Reading a Binder Interface on a Bacterial Cupin

The target is a bacterial cupin domain-containing protein, and the site poses a mixed chemical problem. One part is a strand, whose backbone can hydrogen bond with a strand from a partner. Around it lie small alanines, a few larger nonpolar side chains, polar threonines and several charged residues. A binder has to satisfy all of these at once. The one studied here is a 92-residue minibinder that offers a strand, the loop leading into it and a helix.

The structures and the binding outcomes below are all computed by models that predict and score interfaces; nothing was measured, and whether any of these designs really binds is unknown.

Target sequence: MKMTTTVKNAALDGSDFAPGLREYFEYRDTGVKEATGGMYAAHVIRAVAGKEVEPLWHTHTVGFQLFFVLQGWVEFEYEDIGVVRLEKGGSAFQPPNVRHRELRHSDDLEVLEIVSPAAFATSIVEEK
Starting binder sequence: GREVEEEIEEKDGDLYLYLYDPDSGTKVRILVIRDANKYPTGEPVEVYLLGADDEILDEIHEFAQSLAENGMGENEDKVYEAFEEFVEELRR

Here is the predicted structure of the unmutated complex.
């Protein structure tokens, strides 16, 4: 497989954030999805102030998923380890199909997310 | 086999695939985002499950991941064909 070196700087005014499926987050692309032909994706997620997350149980079909907190904080609940709080510099590796939910986050949250593959399914599931 | 009921709905260009299993009470909604450029990042397939047992949940996840990986949302006919095949597999 052929990958290309890709370099992107953040826009100083934040204009490179775009909405996603969920109203409480916006996403800044790093170009990794295109550079790797979809083997990986990496993006920065930021909170949209005044929008609240719905704390529904989720799973993702990803093979690899890493969160790394760049700013603010987020609280997750994992079925296997309970409630955790991640702050700046903190990270979480989520294995495939782990049941989890977000409980809350700071208005200024920014997180780097790295996933493989870039395309995956998210399920909203009943609490076990 | 299961006696699942199915329905497909298109709304605003996206596809909604519904499953209902009357024996277990399981209800499934699979949202397929057909336009790969509608969101610059994100998840092209979202599943909502109510009442699912562990066995049907695993099957739903495999189907949903296949839709996501194969980019089927851009081709409505492929989504319909894949869903019909999946429903028949559940009924078998």
């Amino acid at each position: 497989m052929k990958m290309t070196t890709t370099v992107k700087n953040a826009a100083l005014d934040g204009s490179d954030f775009a909405p996603g499926l969920r109203e409480y987050f916006e996403y800044r692309d790093t170009g990794v999805k295109e550079a790797t032909g979809g083997m990986y994706a990496a993006h920065v997620i930021r909170a949209v102030a005044g929008k609240e997350v719905e704390p529904l149980w989720h799973t993702h079909t990803v093979g690899f998923q890493l969160f790394f907190v760049l700013q603010g904080w987020v609280e997750f609940e994992y079925e296997d380890i309970g409630v955790v709080r991640l702050e700046k510099g903190g990270s979480a590796f989520q294995p495939p199909n782990v049941r989890h939910r977000e409980l809350r986050h700071s208005d200024d949250l920014e997180v780097l997310e790295i996933v493989s593959p870039a395309a995956f399914a998210t399920s909203i599931v009943e609490e076990k | 086999g299961r006696e699942v009921e199915e329905e497909i709905e298109e709304k605003d260009g996206d596809l909604y695939l519904y499953l209902y299993d009357p024996d277990s009470g399981t209800k499934v909604r699979i949202l397929v985002i057909r336009d790969a450029n509608k969101y610059p990042t994100g998840e092209p397939v979202e599943v909502y499950l109510l009442g699912a047992d562990d066995e049907i949940l695993d099957e739903i996840h495999e189907f949903a991941q296949s839709l996501a990986e194969n980019g089927m949302g851009e081709n409505e006919d492929k989504v319909y064909e894949a869903f019909e095949e999946f429903v028949e597999e559940l009924r078998r």

Each trial changes one or two binder residues in the current lead, which at first is the starting design. A variant predicted to bind better becomes the new lead; otherwise the lead stays.

Trial 1. The variant with aspartate in place of Tyr48 and glutamate in place of Met72 binds the target worse, probably. In the lead, Tyr48 sits on the binder's strand and rests against the target's Ile124, while Met72, in a loop, has no steady contact. The variant gets no reliable placement. A small, charged aspartate is a poor substitute for an aromatic ring beside isoleucine, which may explain the loss, though the two substitutions were not separated. The lead stays.

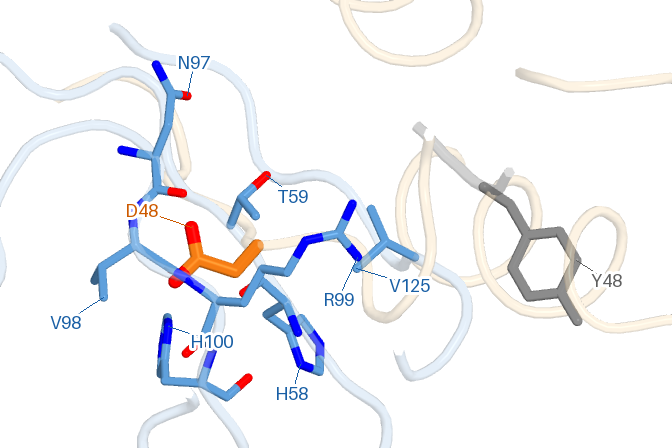
Aspartate (orange) in place of the binder's Tyr48 (gray), with target residues including Thr59, Asn97, Arg99 and Val125 in blue. In every panel, a dashed line is a polar contact in that particular model; the discussion ignores those that don't recur across predictions.

Trial 2. Predicted affinity for the target after serine in place of Gly42 and arginine in place of Glu46: greatly improved. Gly42, in the loop before the strand, only grazes the target's Ala118. Ser42 hydrogen bonds through its side chain to the backbone of Ala118, pairs backbone to backbone with Phe120 and rests against that ring. On the strand, Glu46 touches Leu21 and forms a salt bridge with Arg22; Arg46 instead puts like charge near Arg22. The new serine bonds may account for the gain, while the arginine's contacts do not. Both substitutions carry forward, their shares unknown.

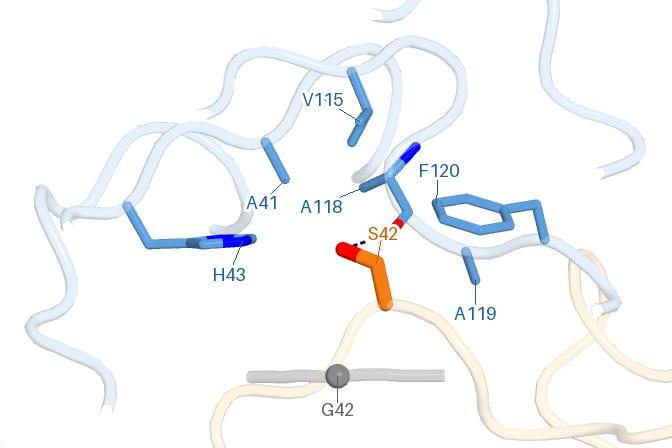
Serine in place of the binder's Gly42, near the target's Ala118, Ala119 and Phe120.

Trial 3. Phenylalanine in place of both Ile33 and Glu43, when compared with the current lead, produces much looser predicted binding. Both residues are in loops. Ile33 covers the target's Leu21; Glu43 forms a salt bridge with Arg22, hydrogen bonds to Thr122 and touches Phe120. No trustworthy pose emerges for the variant. Phenylalanine's side chain can make neither the salt bridge nor the hydrogen bond, a likely cost at position 43, but the pair was tested together. The lead is unchanged.

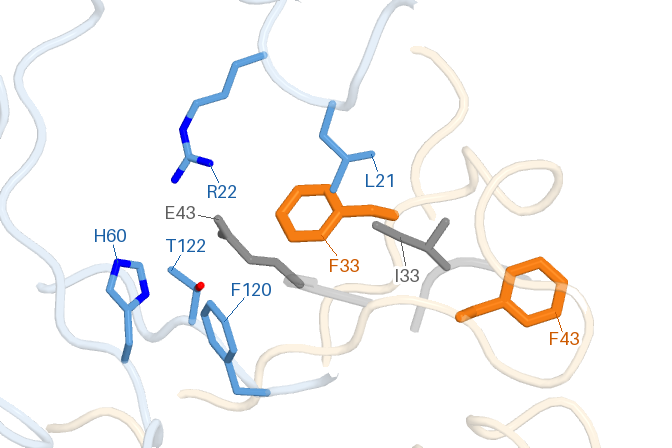
Phenylalanine in place of the binder's Glu43 and Ile33, near the target's Leu21, Arg22, Phe120 and Thr122.

Trial 4. The variant with glycine in place of Val47 and isoleucine in place of Leu49 has been scored against the current lead, and its predicted binding was judged better. Both positions are on the strand. Val47 pairs through its backbone with the target's Thr122 and Ile124 and touches Ser123; Gly47 keeps the pairing. Ile49 now covers Ser123 and pairs with both Ile124 and Glu126, where Leu49 paired only with Ile124. Elsewhere, Asp54 gains a salt bridge with Arg99, while Gln65 loses a bond to the backbone of Ala121. Perhaps the smaller glycine leaves Ser123 free for Ile49. Both substitutions join the lead.

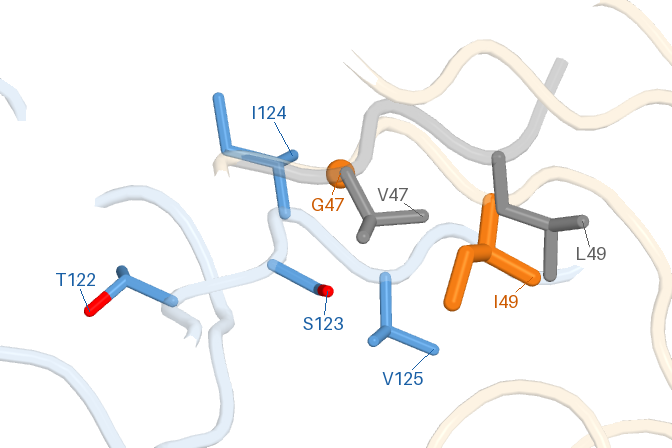
Glycine in place of the binder's Val47 and isoleucine in place of Leu49, near the target's Thr122, Ser123, Ile124 and Val125.

Trial 5. According to the prediction, the variant with phenylalanine in place of Leu57 binds the target much worse than the current lead. Leu57 is on the helix, only lightly touching the target's Arg99 and Val125. The variant's pose is too uncertain to read new contacts from. Phenylalanine is bulkier and may not fit, but the slight contacts of Leu57 do not explain so large a drop. The lead keeps leucine.

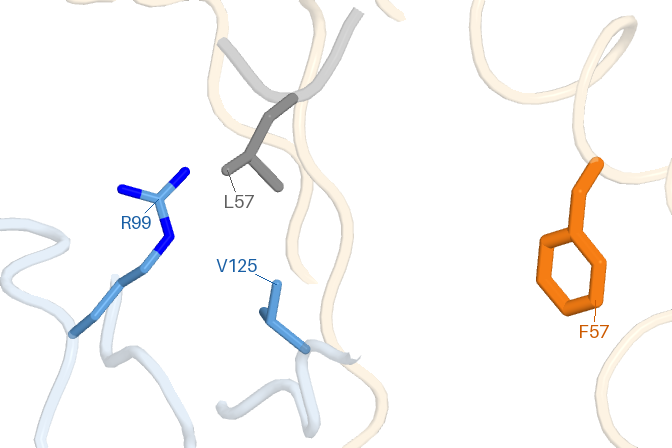
Phenylalanine in place of the binder's Leu57, near the target's Arg99 and Val125.

Trial 6. Predicted binding affinity following serine in place of Glu43 and leucine in place of Gly47 turns out far lower. Ser43 still hydrogen bonds with Thr122 and touches Phe120, but Glu43's salt bridge with the target's Arg22 is gone. On the strand, Leu47 keeps the backbone pairing and covers Ser123, which Ile49 no longer touches. Asp54 also loses Arg99, and His61 loses its bond to Thr59. Losing the negative charge opposite Arg22 probably hurts, though leucine may share the blame. Neither substitution is kept.

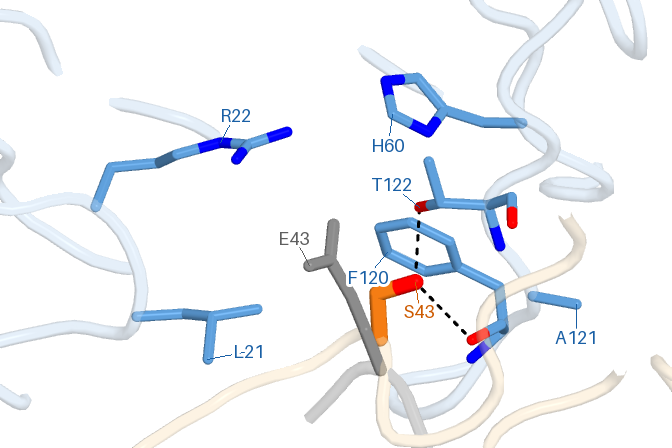
Serine in place of the binder's Glu43, near the target's Arg22, Phe120 and Thr122.

Trial 7. The variant with tyrosine in place of Pro40 and glutamate in place of Gly47 binds the target much worse, probably. Pro40, in the loop, rests on the target's Tyr27; Gly47, on the strand, offers only its backbone, to Thr122 and Ile124. The model cannot place the variant with confidence. Both new side chains are much larger than the ones they replace, so crowding is possible at either position. The lead stands.

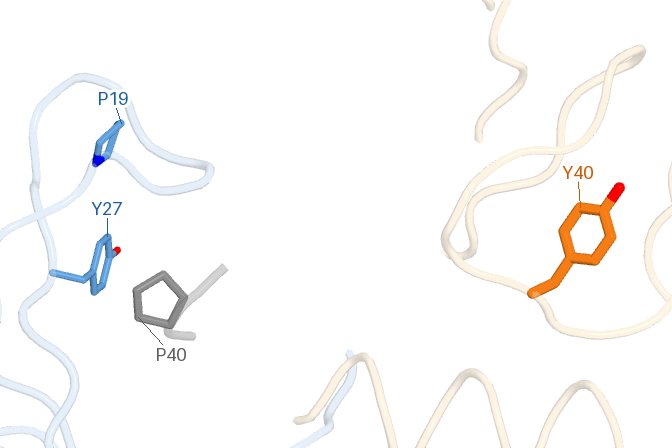
Tyrosine in place of the binder's Pro40, near the target's Pro19 and Tyr27.

Trial 8. Predicted affinity for the target after phenylalanine in place of Val45 and histidine in place of Ile49: greatly reduced. Both are strand positions. Val45 sits against the target's Ala121 and pairs with Thr122; Ile49 covers Ser123 and pairs with Ile124 and Glu126. The variant's interface is left unresolved. Phenylalanine is considerably larger than valine and histidine is more polar than isoleucine, and either change could disturb the strand. The lead is retained.

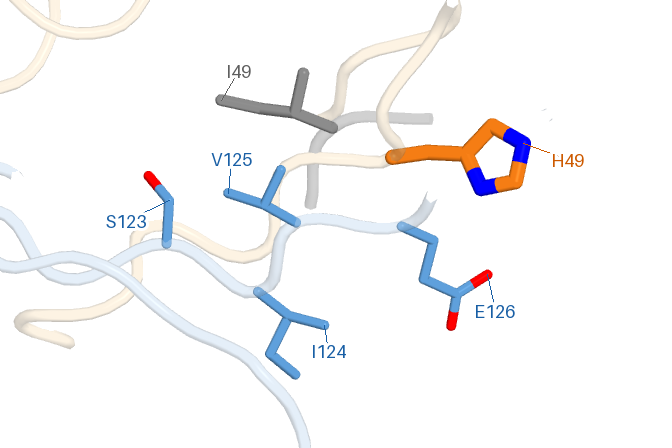
Histidine in place of the binder's Ile49, near the target's Ser123, Ile124, Val125 and Glu126.

Trial 9. Glutamate in place of Arg46 and leucine in place of Ile49, when compared with the current lead, produces far looser predicted binding. This returns two strand positions to their starting residues while Gly47 stays. Arg46 touches the target's Leu21 and sits near Arg22; Ile49 covers Ser123. No dependable pose is available. Charge alone would favor glutamate beside Arg22, so the contacts do not explain this result. Arg46 and Ile49 remain in the lead.

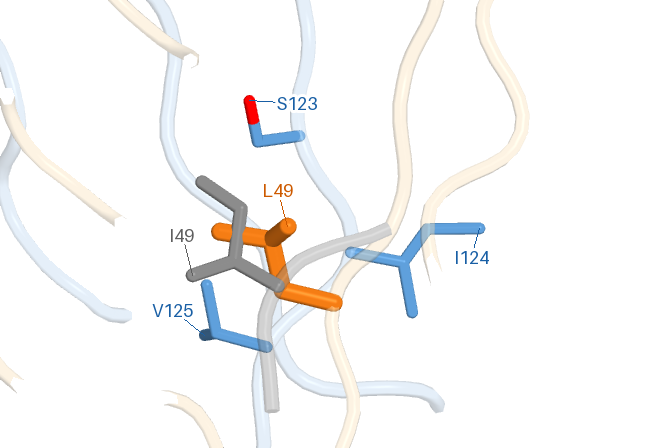
Leucine in place of the binder's Ile49, near the target's Ser123, Ile124 and Val125.

Trial 10. The variant with valine in place of Gly47 and aspartate in place of Gly51 has been scored against the current lead, and its predicted binding was judged much worse. Val47 keeps the backbone pairing and touches the target's Ser123. Gly51, in the loop after the strand, pairs with Glu126, but Asp51 has no steady contact. The whole pose shifts: Ile49 leaves Ser123, Leu50 leaves Glu126 and Asp54 leaves Arg99. Repulsion between Asp51 and Glu126 may contribute. Both glycines stay.

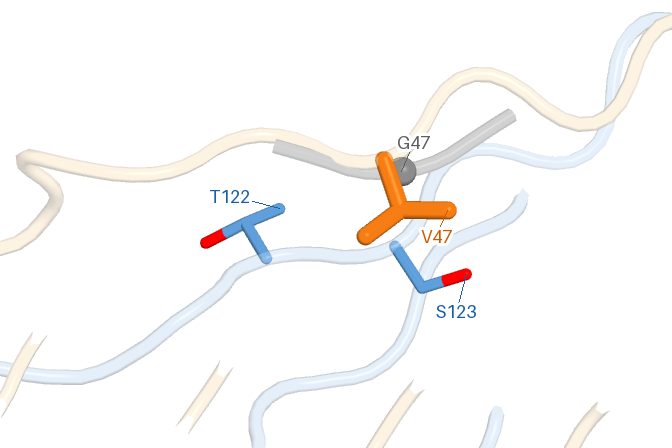
Valine in place of the binder's Gly47, near the target's Thr122 and Ser123.

Trial 11. According to the prediction, the variant with aspartate in place of Leu57 and isoleucine in place of Ala68 binds the target far worse than the current lead. Both are helix positions. Leu57 lies lightly against the target's Arg99 and Val125, and Ala68 rests on Phe120. The variant's contacts cannot be read with confidence. Isoleucine's extra bulk may be too much where alanine already touches the target, but the aspartate could equally be responsible. The lead carries on.

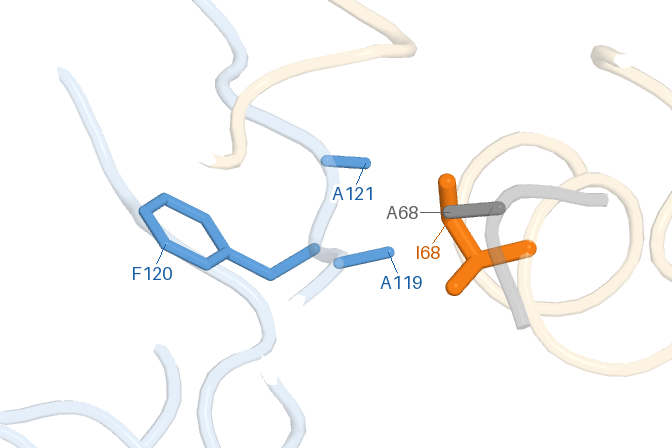
Isoleucine in place of the binder's Ala68, near the target's Ala119, Phe120 and Ala121.

Trial 12. Predicted binding affinity following tryptophan in place of Ala64 turns out much lower. Ala64 is on the helix and makes only slight contact with the target's Ala121. Again the model finds no clear arrangement for the variant. Tryptophan is far larger than alanine, and its size is the likeliest problem at a place where helix and target come close. Ala64 stays in the lead.

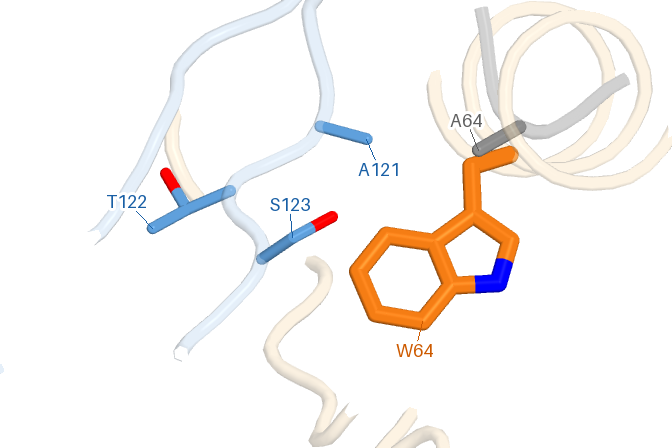
Tryptophan in place of the binder's Ala64, near the target's Ala121, Thr122 and Ser123.

Trial 13. The variant with aspartate in place of Thr41 binds the target better, probably. Thr41, in the loop before the strand, touches the target's Tyr27. Asp41 keeps that contact, adds Gly20 and Leu21, and hydrogen bonds through its side chain to the backbone of Leu21. The added bond and wider contact offer a reasonable explanation, and as the only substitution here it accounts for the gain. Asp41 joins the lead.

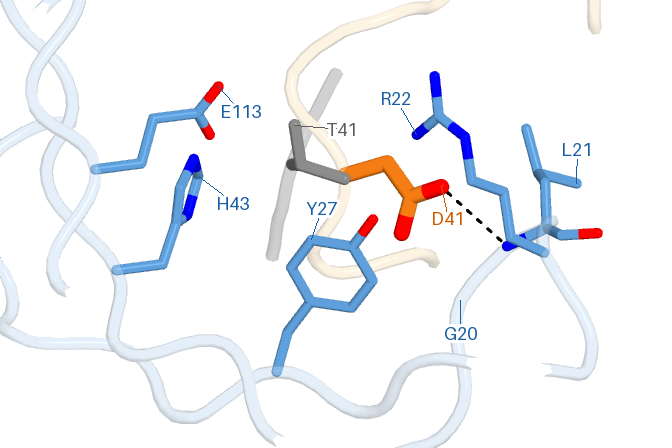
Aspartate in place of the binder's Thr41, near the target's Gly20, Leu21 and Tyr27.

Trial 14. Predicted affinity for the target after glutamate in place of Gly47 and isoleucine in place of His61: greatly reduced. On the helix, His61 hydrogen bonds to the target's Thr59 and touches Thr61 and Asn97, a polar corner. Gly47 pairs by backbone on the strand. The variant yields no firm pose. Isoleucine's side chain cannot hydrogen bond, which may cost the contact with Thr59, though glutamate at 47 clouds the reading. Neither is adopted.

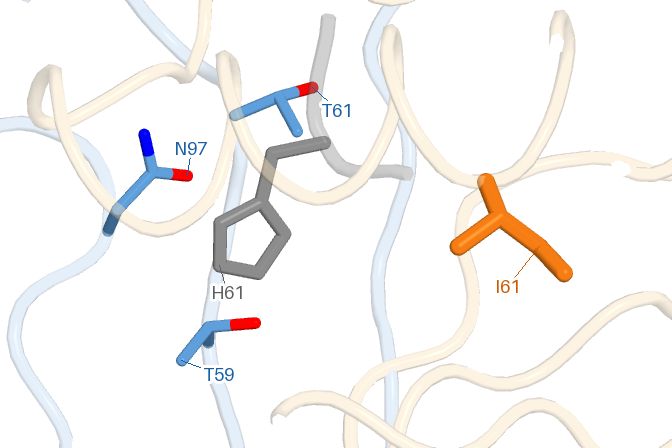
Isoleucine in place of the binder's His61, near the target's Thr59, Thr61 and Asn97.

Trial 15. Lysine in place of Ser42 and valine in place of Ala64, when compared with the current lead, produces much looser predicted binding. Lys42 loses both of Ser42's hydrogen bonds, to the target's Ala118 and Phe120, and keeps only faint contact there. On the helix, Val64 presses on Ala121. Tyr48, meanwhile, lets go of Glu126. The long, charged lysine seems a poor match for this small, largely nonpolar spot, but valine may also contribute. The lead holds.

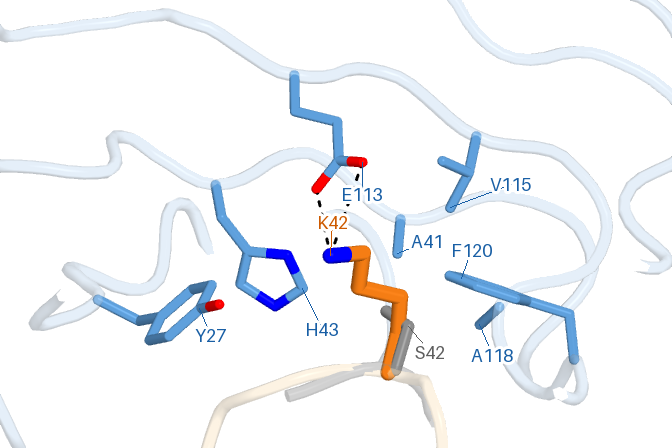
Lysine in place of the binder's Ser42, near the target's Ala118 and Phe120.

Trial 16. The variant with arginine in place of Leu50 and glutamate in place of Gly51 has been scored against the current lead, and its predicted binding was judged far worse. Leu50, at the strand's end, covers the target's Glu126, which Arg50 only grazes. Glu51 keeps the backbone pairing with Glu126 and gains contact with Lys128. The pose shifts, and Ser24 loses its backbone hydrogen bond to Lys128. A negative charge beside Glu126 may be unfavorable. Leu50 and Gly51 remain.

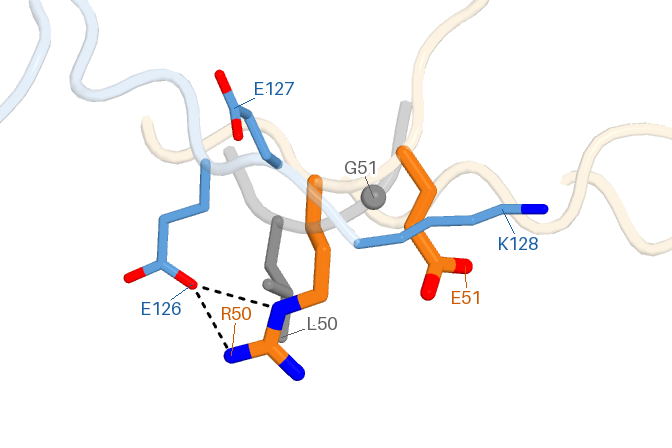
Glutamate in place of the binder's Gly51 and arginine in place of Leu50, near the target's Glu126, Glu127 and Lys128.

Trial 17. According to the prediction, the variant with alanine in place of Pro40 and glutamine in place of Leu50 binds the target much worse than the current lead. Pro40, in the loop, covers the target's Pro19, Gly20 and Tyr27 and makes a backbone hydrogen bond to His43; Leu50 covers Glu126. The variant's placement is unresolved. Alanine offers less nonpolar surface than proline, a possible cost, but the two changes cannot be told apart. The lead is unchanged.

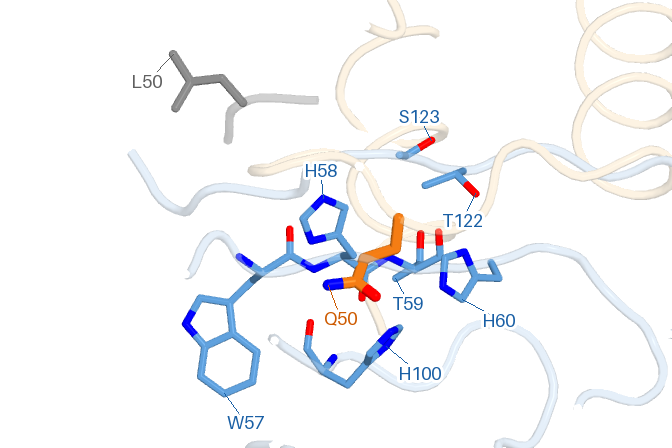
Glutamine in place of the binder's Leu50, near target residues including Trp57, Thr59, Thr122 and Ser123.

The overall best is therefore the variant from trial 13, carrying Asp41, Ser42, Arg46, Gly47 and Ile49. It is predicted to bind far better than the starting design.

Final binder sequence: GREVEEEIEEKDGDLYLYLYDPDSGTKVRILVIRDANKYPDSEPVRGYILGADDEILDEIHEFAQSLAENGMGENEDKVYEAFEEFVEELRR

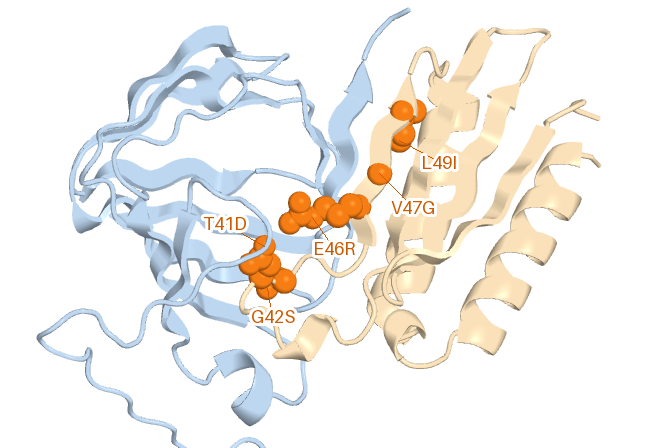
The whole final complex, with the target in pale blue, the binder in pale orange and the side chains that differ from the start as orange spheres.

What does this target want from a binder? Above all, the predictions favor a strand, positions 45 to 51, that pairs with the target's backbone from Thr122 to Glu126. Position 47 does best as glycine: valine, leucine and glutamate all fared much worse there, though always alongside another substitution. Isoleucine is favored at 49 over leucine or histidine, with the same caution. Gly51 is best left alone, since both acidic replacements near Glu126 came with large predicted losses.

The loop before the strand calls for small or acidic polar groups. Asp41 has the clearest support, having been tested alone. Ser42 suits the backbone around Ala118 and Phe120, and Glu43 answers Arg22 and Thr122. Pro40 appears worth keeping for its contact with Tyr27. Arg46 belongs to the best design, but its benefit remains unexplained.

On the helix, His61 and Gln65 supply polar contacts to the threonines at 59 and 61, and Asp54 reaches Arg99. What to avoid is bulk: phenylalanine at 57 and tryptophan at 64 each brought a large predicted loss alone, and larger residues at 64 and 68 did no better in pairs. The predictions favor keeping the helix slim, the strand regular and the loop polar.